The binder covers a patch of a phosphoesterase from the Terrabacteria group, made up of an exposed β-strand, the loops around it and a bit of helix. Hydrophobic side chains lie among charged ones across this surface.

Target sequence, possibly one domain of the protein: MKIVIVSDSHGNREILEKIVLQNPSANIFLHAGDSGLCKLEISPYVSVKGNCDYESDFPDKLIIKTPYGNLYMTHGNRLYEINSHTLEKNNAKIFVFGHTHQHLVEKIDDCYIFNPGSVSLPRDGTNGTYLVLDITSDDVSYKFIYL

Starting minibinder, 94 residues: QSAMDGLSMVAVATEDGLVIALRIGSASVWVEYDYDEIASARLEIDEDEYSIVVVPLETGAILRFSAARSENEGNLDEVDEAMSDVAEYLRRNR

Folding the sequences together gives this model.
């Protein structure tokens, strides 16, 4: 199962469209919030609401079924700490957030925590990043794509 | 203005809350609401689509989850039953 995850694009529709064209085999495109776009403009991305998405009616959170377990996604503008308790509370094997504009991967036991970073306004010393996941029942293969 | 559009959509009222499940492309996607997180949930039926409309207590936003009617007429009774169950729970526990 292949998942492409972007975040914090802040109105840059062009880069979101380019990423879709670069990933024709993806099963789903996810946006972790702060797109500055409406549902029609962000298609085919499935998005959660970020702190700057005041005009959009995106949900605050969503869950994706994967062969490895549940992927839980939220923007993370109200999270002070992400740890094993956060994963247990949400019954998730994969947790995805945005907000910080800093790409991140952590593994706690068999659970993963990701931030794709920002495609347009990075705060991690890159020119921008997004995340590609290849998920099986036994493994979460991940790659950060640098823009 | 839909928060999320699916190829198909179902809903389940559980002991703990409302589950809305959608088929988006080849992926299974769902959202979960505890009963204490929502002010209301209802089914809306238009010419071409049906929608589950959720109003969260914290924000009062209108969240709309939609699917096309023409390929999903069999799901409407189940969604309507789930909305009735949610409404009954909220009425009893407020």
């Amino acid at each position: 199962m292949k998942i492409v995850i972007v975040s914090d694009s802040h109105g840059n529709r062009e880069i979101l469209e380019k990423i879709v064209l670069q990933n024709p085999s993806a099963n789903i495109f996810l946006h972790a919030g702060d797109s500055g776009l409406c549902k029609l403009e962000i298609s085919p991305y499935v998005s959660v609401k970020g702190n700057c998405d005041y005009e959009s009616d995106f949900p605050d959170k969503l869950i994706i079924k994967t062969p490895y377990g549940n992927l839980y996604m939220t923007h993370g503008n109200r999270l002070y700490e992400i740890n094993s308790h956060t994963l247990e509370k949400n019954n998730a094997k994969i947790f995805v957030f945005g907000h910080t504009h800093q790409h991140l991967v952590e593994k706690i036991d068999d659970c993963y925590i990701f931030n794709p970073g920002s495609v347009s306004l990075p705060r991690d010393g890159t020119n921008g990043t997004y995340l590609v996941l290849d998920i099986t029942s036994d493994d979460v293969s991940y790659k950060f794509i640098y823009l | 203005q839909s928060a999320m559009d699916g190829l198909s959509m179902v809903a389940v009222a559980t002991e703990d809350g409302l589950v809305i499940a959608l088929r988006i492309g080849s992926a299974s996607v769902w959202v979960e609401y505890d009963y204490d997180e929502i002010a209301s949930a209802r089914l809306e039926i238009d010419e071409d689509e049906y929608s589950i409309v959720v109003v969260p207590l914290e924000t009062g936003a209108i969240l709309r989850f939609s699917a096309a009617r023409s390929e999903n007429e069999g799901n409407l009774d189940e969604v309507d039953e789930a909305m009735s169950d949610v409404a009954e729970y909220l009425r009893r526990n407020r």

Every structure and binding outcome here is computed, not measured. At the start, the binder's third strand pairs with the target strand at Ile63 and Lys65. All mutations are in the binder, and each design is built on and compared with the incumbent, the best design so far.

Q: Binder Glu58 forms a salt bridge with target Arg78, and binder Leu63 rests against target Asp57. Would E58K with L63A strengthen the predicted grip?

A: No, it weakens greatly, and no reliable pose emerges. Lysine would face arginine with a like charge, and alanine offers less surface than leucine. Either could be responsible.

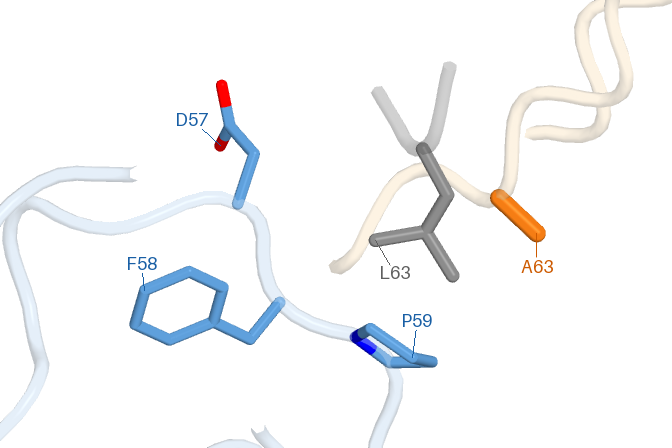
L63A, laid onto the earlier pose near target Asp57, Phe58 and Pro59, with the old side chain gray, the new one orange and target residues blue. Only one of the repeated predictions is pictured each time, with dashes for its possible hydrogen bonds; a bond that most other predictions lack is treated as absent in the text.

Q: Binder Ser28 and Trp30 form backbone hydrogen bonds with target Lys65 and Ile63, respectively, and the tryptophan lies against target Ile63, Ile64, Lys65 and Asn70. Is it correct that S28L with W30E outperforms the incumbent in predicted binding?

A: Correct, by a wide margin, and it becomes the incumbent. The backbone bonds persist, both new side chains touch target Lys65, and Glu30 forms a salt bridge with it. Flanking the lysine's hydrocarbon stem while pairing its charge may be worth more than tryptophan's broad contact.

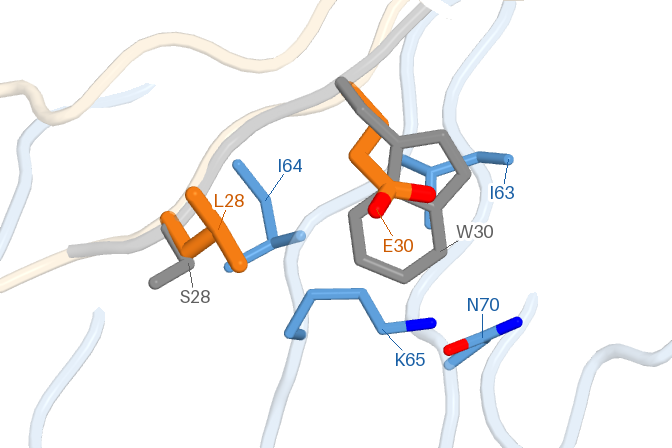
W30E and S28L beside target Ile63, Ile64, Lys65 and Asn70.

Q: Binder Ala3 grazes target Lys39 and Asp57 through Pro59, while binder Leu28 lies along target Lys65. Does A3N with L28Y give better predicted affinity?

A: No, poorer affinity. Asn3 touches target Asp57 and hydrogen-bonds to its backbone, and Tyr28 keeps leucine's contacts. These interactions do not explain the decline.

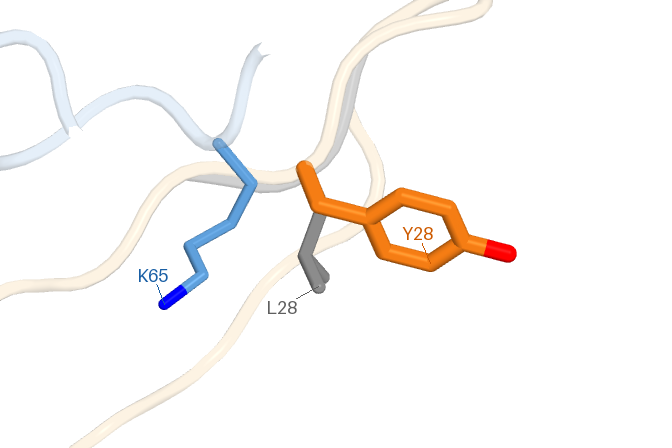
L28Y beside target Lys65.

Q: Binder Val29 sits against target Ile64, and binder Glu32 against target Ile63. Does the V29A, E32N variant show enhanced affinity in the prediction?

A: No, it is greatly diminished. Ala29 hardly reaches either isoleucine, and Asn32 trades its packing for a backbone hydrogen bond to target Lys61. Thinner hydrophobic contact along the paired strands is a plausible cause, though neither mutation is tested alone.

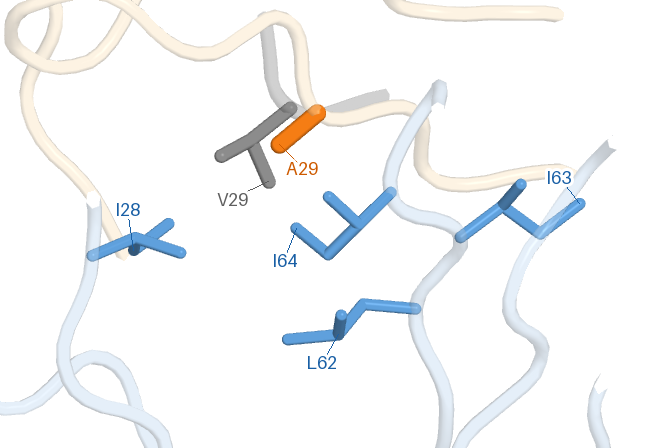
V29A among target Ile28, Leu62, Ile63 and Ile64.

Q: Binder Gln1 skims target Glu55, and binder Glu30 pairs with target Lys65. True or false: Q1I with E30L changes predicted binding very little.

A: False; it deteriorates sharply. Leu30 keeps the backbone bond and the packing but cannot form a salt bridge. The binder shifts, Ile1 brushes target Ser43, and binder Met4 leaves target Val46. Losing the charge pair may loosen the whole arrangement.

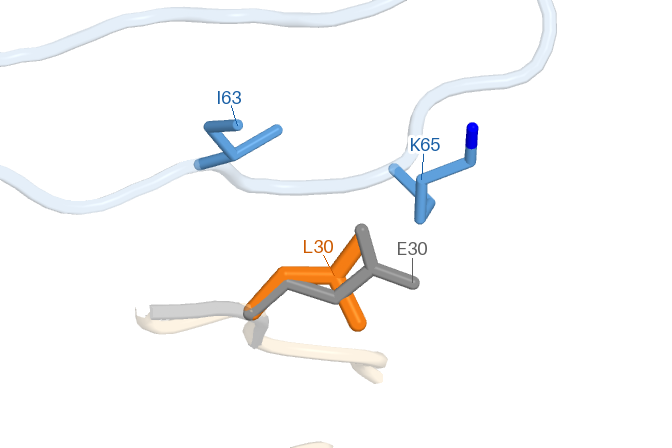
E30L beside target Ile63 and Lys65.

Q: Binder Glu30 and Glu37 form salt bridges with target Lys65 and Lys61, respectively. What is the likely effect of E30Q with E37I?

A: Likely a loss in binding. Gln30 retains the backbone bond and the packing without the salt bridge, and Ile37 finds no lasting contact. Since glutamine nearly matches glutamate in shape, missing charge at either or both sites is the natural suspect.

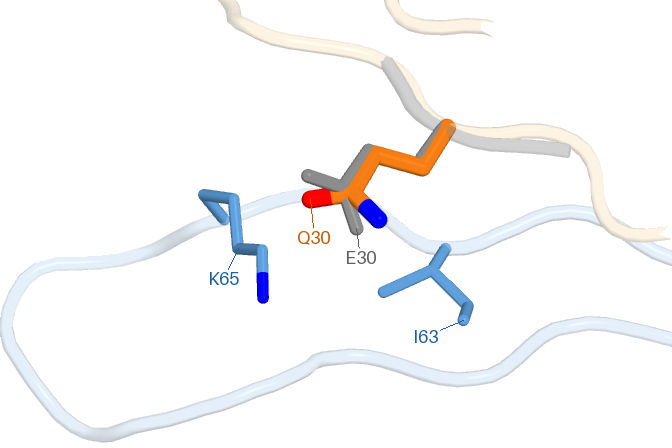
E30Q beside target Ile63 and Lys65.

Q: Binder Glu30 bonds to the backbone of target Ile63 and pairs with target Lys65, while binder Tyr33 only brushes target Pro59. Would E30I with Y33N strengthen the modelled grip?

A: No, it weakens greatly. Ile30 preserves the strand pairing and still touches the lysine, while Asn33 makes no steady contact. Each uncharged replacement for Glu30 has come with a decline, which suggests that its charge matters, although a second mutation was always present.

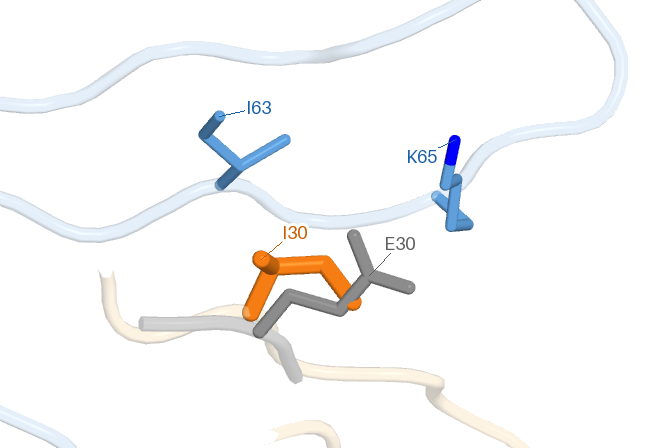
E30I beside target Ile63 and Lys65.

Q: Binder Ala27 contacts target Ile28, and binder Leu63 contacts target Asp57. Is it correct that A27V with L63Q outperforms the incumbent in predicted binding?

A: Correct, and both mutations are carried forward. Val27 reaches target Asn27 as well as Ile28, and Gln63 hydrogen-bonds to the backbone of target Phe58. Valine suits a strand and adds nonpolar surface, while glutamine offers a polar loop a partner. Either or both may help.

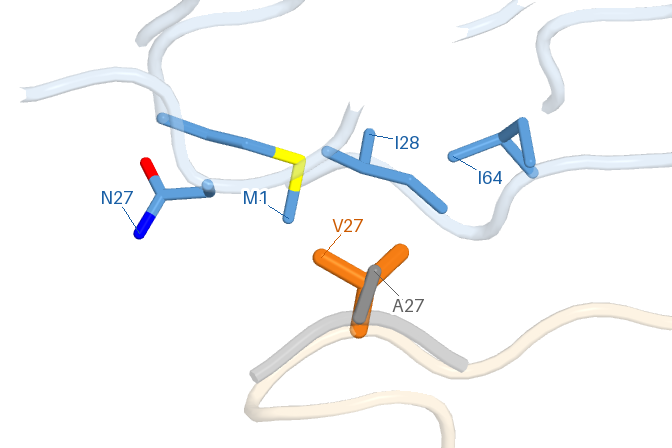
A27V among target Met1, Asn27, Ile28 and Ile64.

Q: Binder Leu28 lies along target Lys65, and binder Glu32 touches target Ile63. Does L28Y with E32S give better predicted affinity?

A: No, about equal affinity, so the incumbent stays. Tyr28 maintains the backbone bond and the packing, while Ser32 only grazes target Lys61. Tyrosine seems tolerable here, hinting that A3N contributed to the earlier loss with L28Y. Glutamate also appears dispensable at position 32.

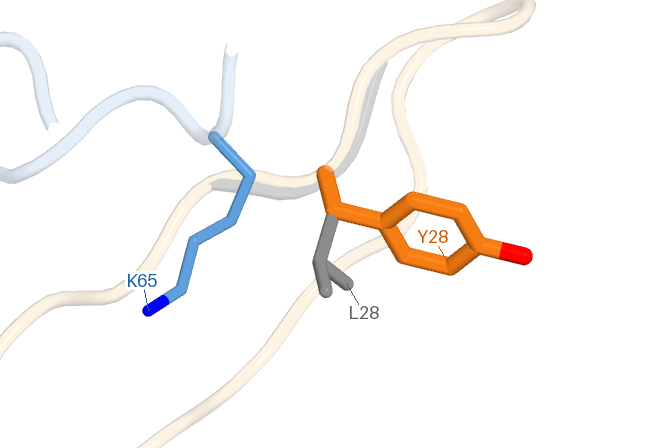
L28Y next to target Lys65.

Q: Binder Ala3 now rests on target Asp57, and binder Tyr33 lightly touches target Pro59. Does the A3Y, Y33I variant show enhanced affinity in the prediction?

A: No, it is diminished. Tyr3 lies against target Lys39 instead, Ile33 has no lasting contact, and binder Ala61 picks up target Asp57. Position 3 may prefer a small residue, or Tyr33 may matter more than its light touch suggests; both positions have changed only in designs that lose.

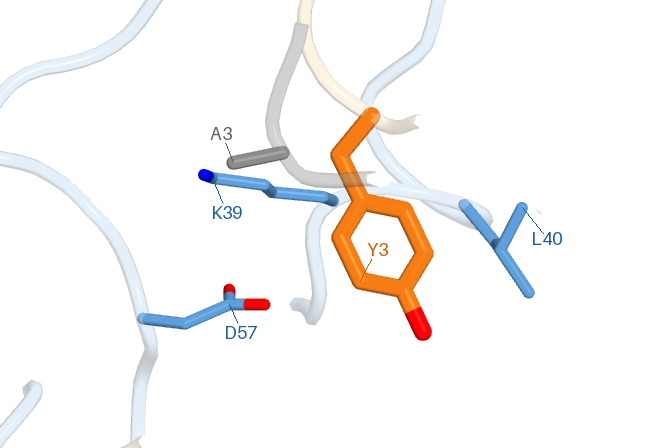
A3Y near target Lys39, Leu40 and Asp57, with the old binder laid onto the new pose.

Q: Binder Ser2 skims target Lys39, and binder Asp5 forms a salt bridge with it. True or false: S2P with D5M changes predicted binding very little.

A: True, and the incumbent is kept. Pro2 still skims the lysine, Met5 has no steady partner, and binder Met4 gains contact with target Pro59. The salt bridge may be worth little, or the new packing may offset its loss.

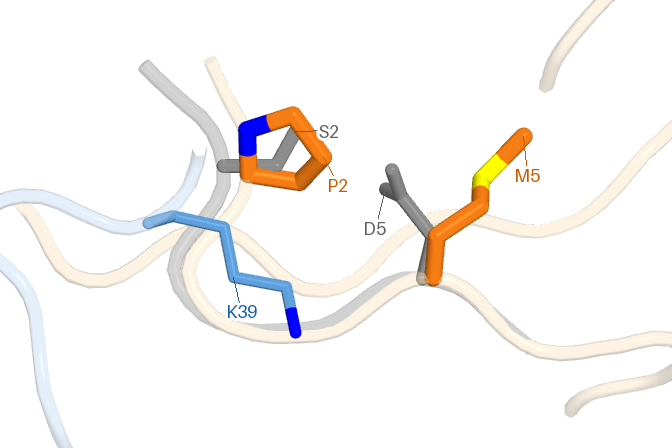
S2P and D5M near target Lys39.

Q: Binder Val27 nestles against target Asn27 and Ile28, and binder Phe65 against target Pro59. What is the likely effect of V27N with F65Y?

A: Likely a large loss in binding, with no dependable pose from which to read contacts. Both mutations add polar groups at packing sites, where shedding water could be costly, but their effects cannot be separated.

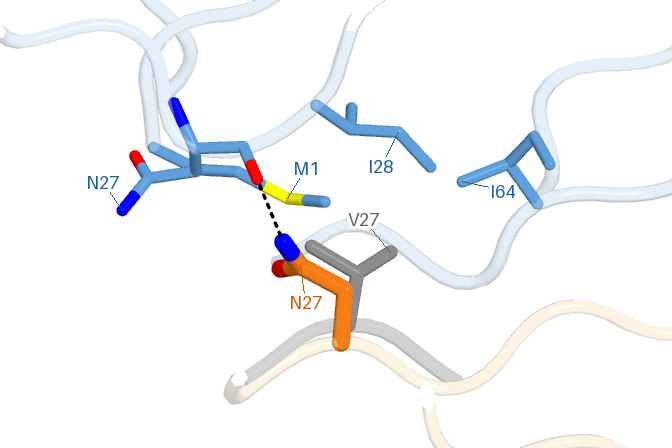
V27N among target Met1, Asn27, Ile28 and Ile64.

Q: Binder Leu28 leans on target Lys65, and binder Glu32 on target Ile63. Would L28F with E32Q strengthen the predicted grip?

A: No, binding stays roughly where it was, and neither mutation is kept. Phe28 and Gln32 reproduce the old contacts, and binder Met4 gains one with target Leu62. A ring apparently serves about as well as leucine, and position 32 seems not to need a charge.

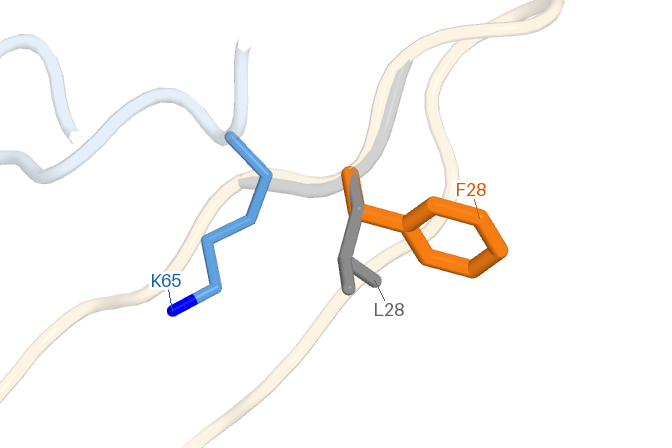
L28F beside target Lys65.

Q: Binder Leu28 touches target Lys65, whereas binder Ala68, in the sixth strand, has no steady contact with the target. Is it correct that L28S with A68P outperforms the incumbent in predicted binding?

A: Incorrect; it underperforms. Ser28 still bonds to and touches the lysine, and Pro68 stays out of contact, so the contacts leave the loss unexplained. Serine may cover less of the lysine, or proline, which lacks a backbone NH, may disturb the binder's own sheet.

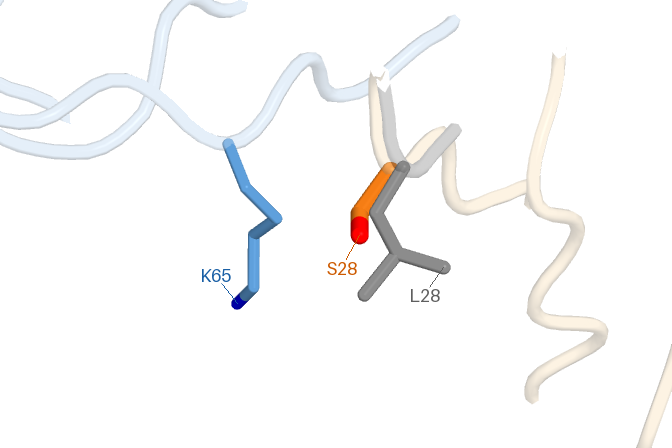
L28S beside target Lys65.

Q: Binder Asp5 pairs with target Lys39, and binder Glu32 rests on target Ile63. Does D5E with E32P give better predicted affinity?

A: Yes, better affinity, making this the incumbent. Glu5 holds no steady contact, while Pro32 fits against both Lys61 and Ile63 of the target. The ring may add nonpolar contact and stiffen the backbone, although no design isolates it. Once more, the salt bridge to target Lys39 appears expendable.

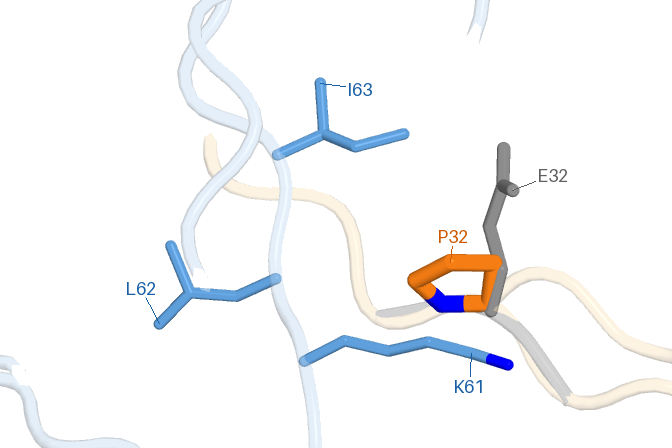
E32P beside target Lys61, Leu62 and Ile63.

Q: Binder Glu58 forms a salt bridge with target Arg78, and binder Gln63 hydrogen-bonds to the backbone of target Phe58. Does the E58W, Q63W variant show enhanced affinity in the prediction?

A: No, it is greatly diminished. Trp58 merely brushes target Lys49, Asp60 and Arg78, and Trp63 finds no stable partner. The binder shifts: its Thr59 meets target Asp60, but its Ala3, Met4 and Phe65 leave target Asp57, Val46 and Pro59, respectively. The bulky rings probably fit poorly where specific polar bonds stood.

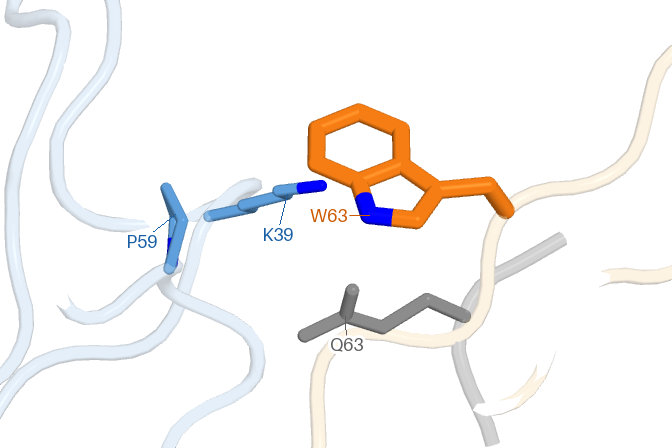
Q63W with target Lys39 and Pro59, the old binder laid onto the new pose.

The best design overall carries D5E, A27V, S28L, W30E, E32P and L63Q. It is predicted to bind far better than the starting design, with a confidently modelled interface.

Final sequence: QSAMEGLSMVAVATEDGLVIALRIGSVLVEVPYDYDEIASARLEIDEDEYSIVVVPLETGAIQRFSAARSENEGNLDEVDEAMSDVAEYLRRNR

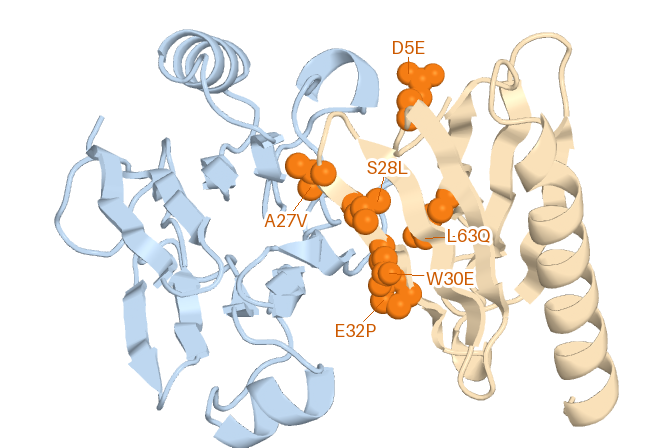
The final complex, with the target pale blue, the binder pale orange and side chains that differ from the start shown as orange spheres.

The predictions favor a binder strand that pairs with the target backbone at Ile63 and Lys65. On that strand they favor glutamate at position 30 to meet target Lys65, with leucine or an aromatic residue beside it at 28. Compact nonpolar side chains suit the rest: Val27 against target Asn27 and Ile28, Val29 against Ile64, Val31 against Pro59, and Pro32 against Lys61 and Ile63.

Around this core, the favored design keeps binder Glu58 and Glu37 opposite target Arg78 and Lys61, although Glu37 also lies near the like charge of target Asp60. Binder Gln63 bonds to the backbone of target Phe58, binder Phe65 covers target Pro59, and binder Met4 and Ile24 cover target Val46. A salt bridge to target Lys39 seems optional.

Because mutations came in pairs, the cautions for the binder are inferences. The predictions argue against removing the negative charge at 30 or 58, shrinking Val29, making the packing residues at 27 and 65 more polar, enlarging Ala3, replacing Tyr33, or putting tryptophan at 58 and 63.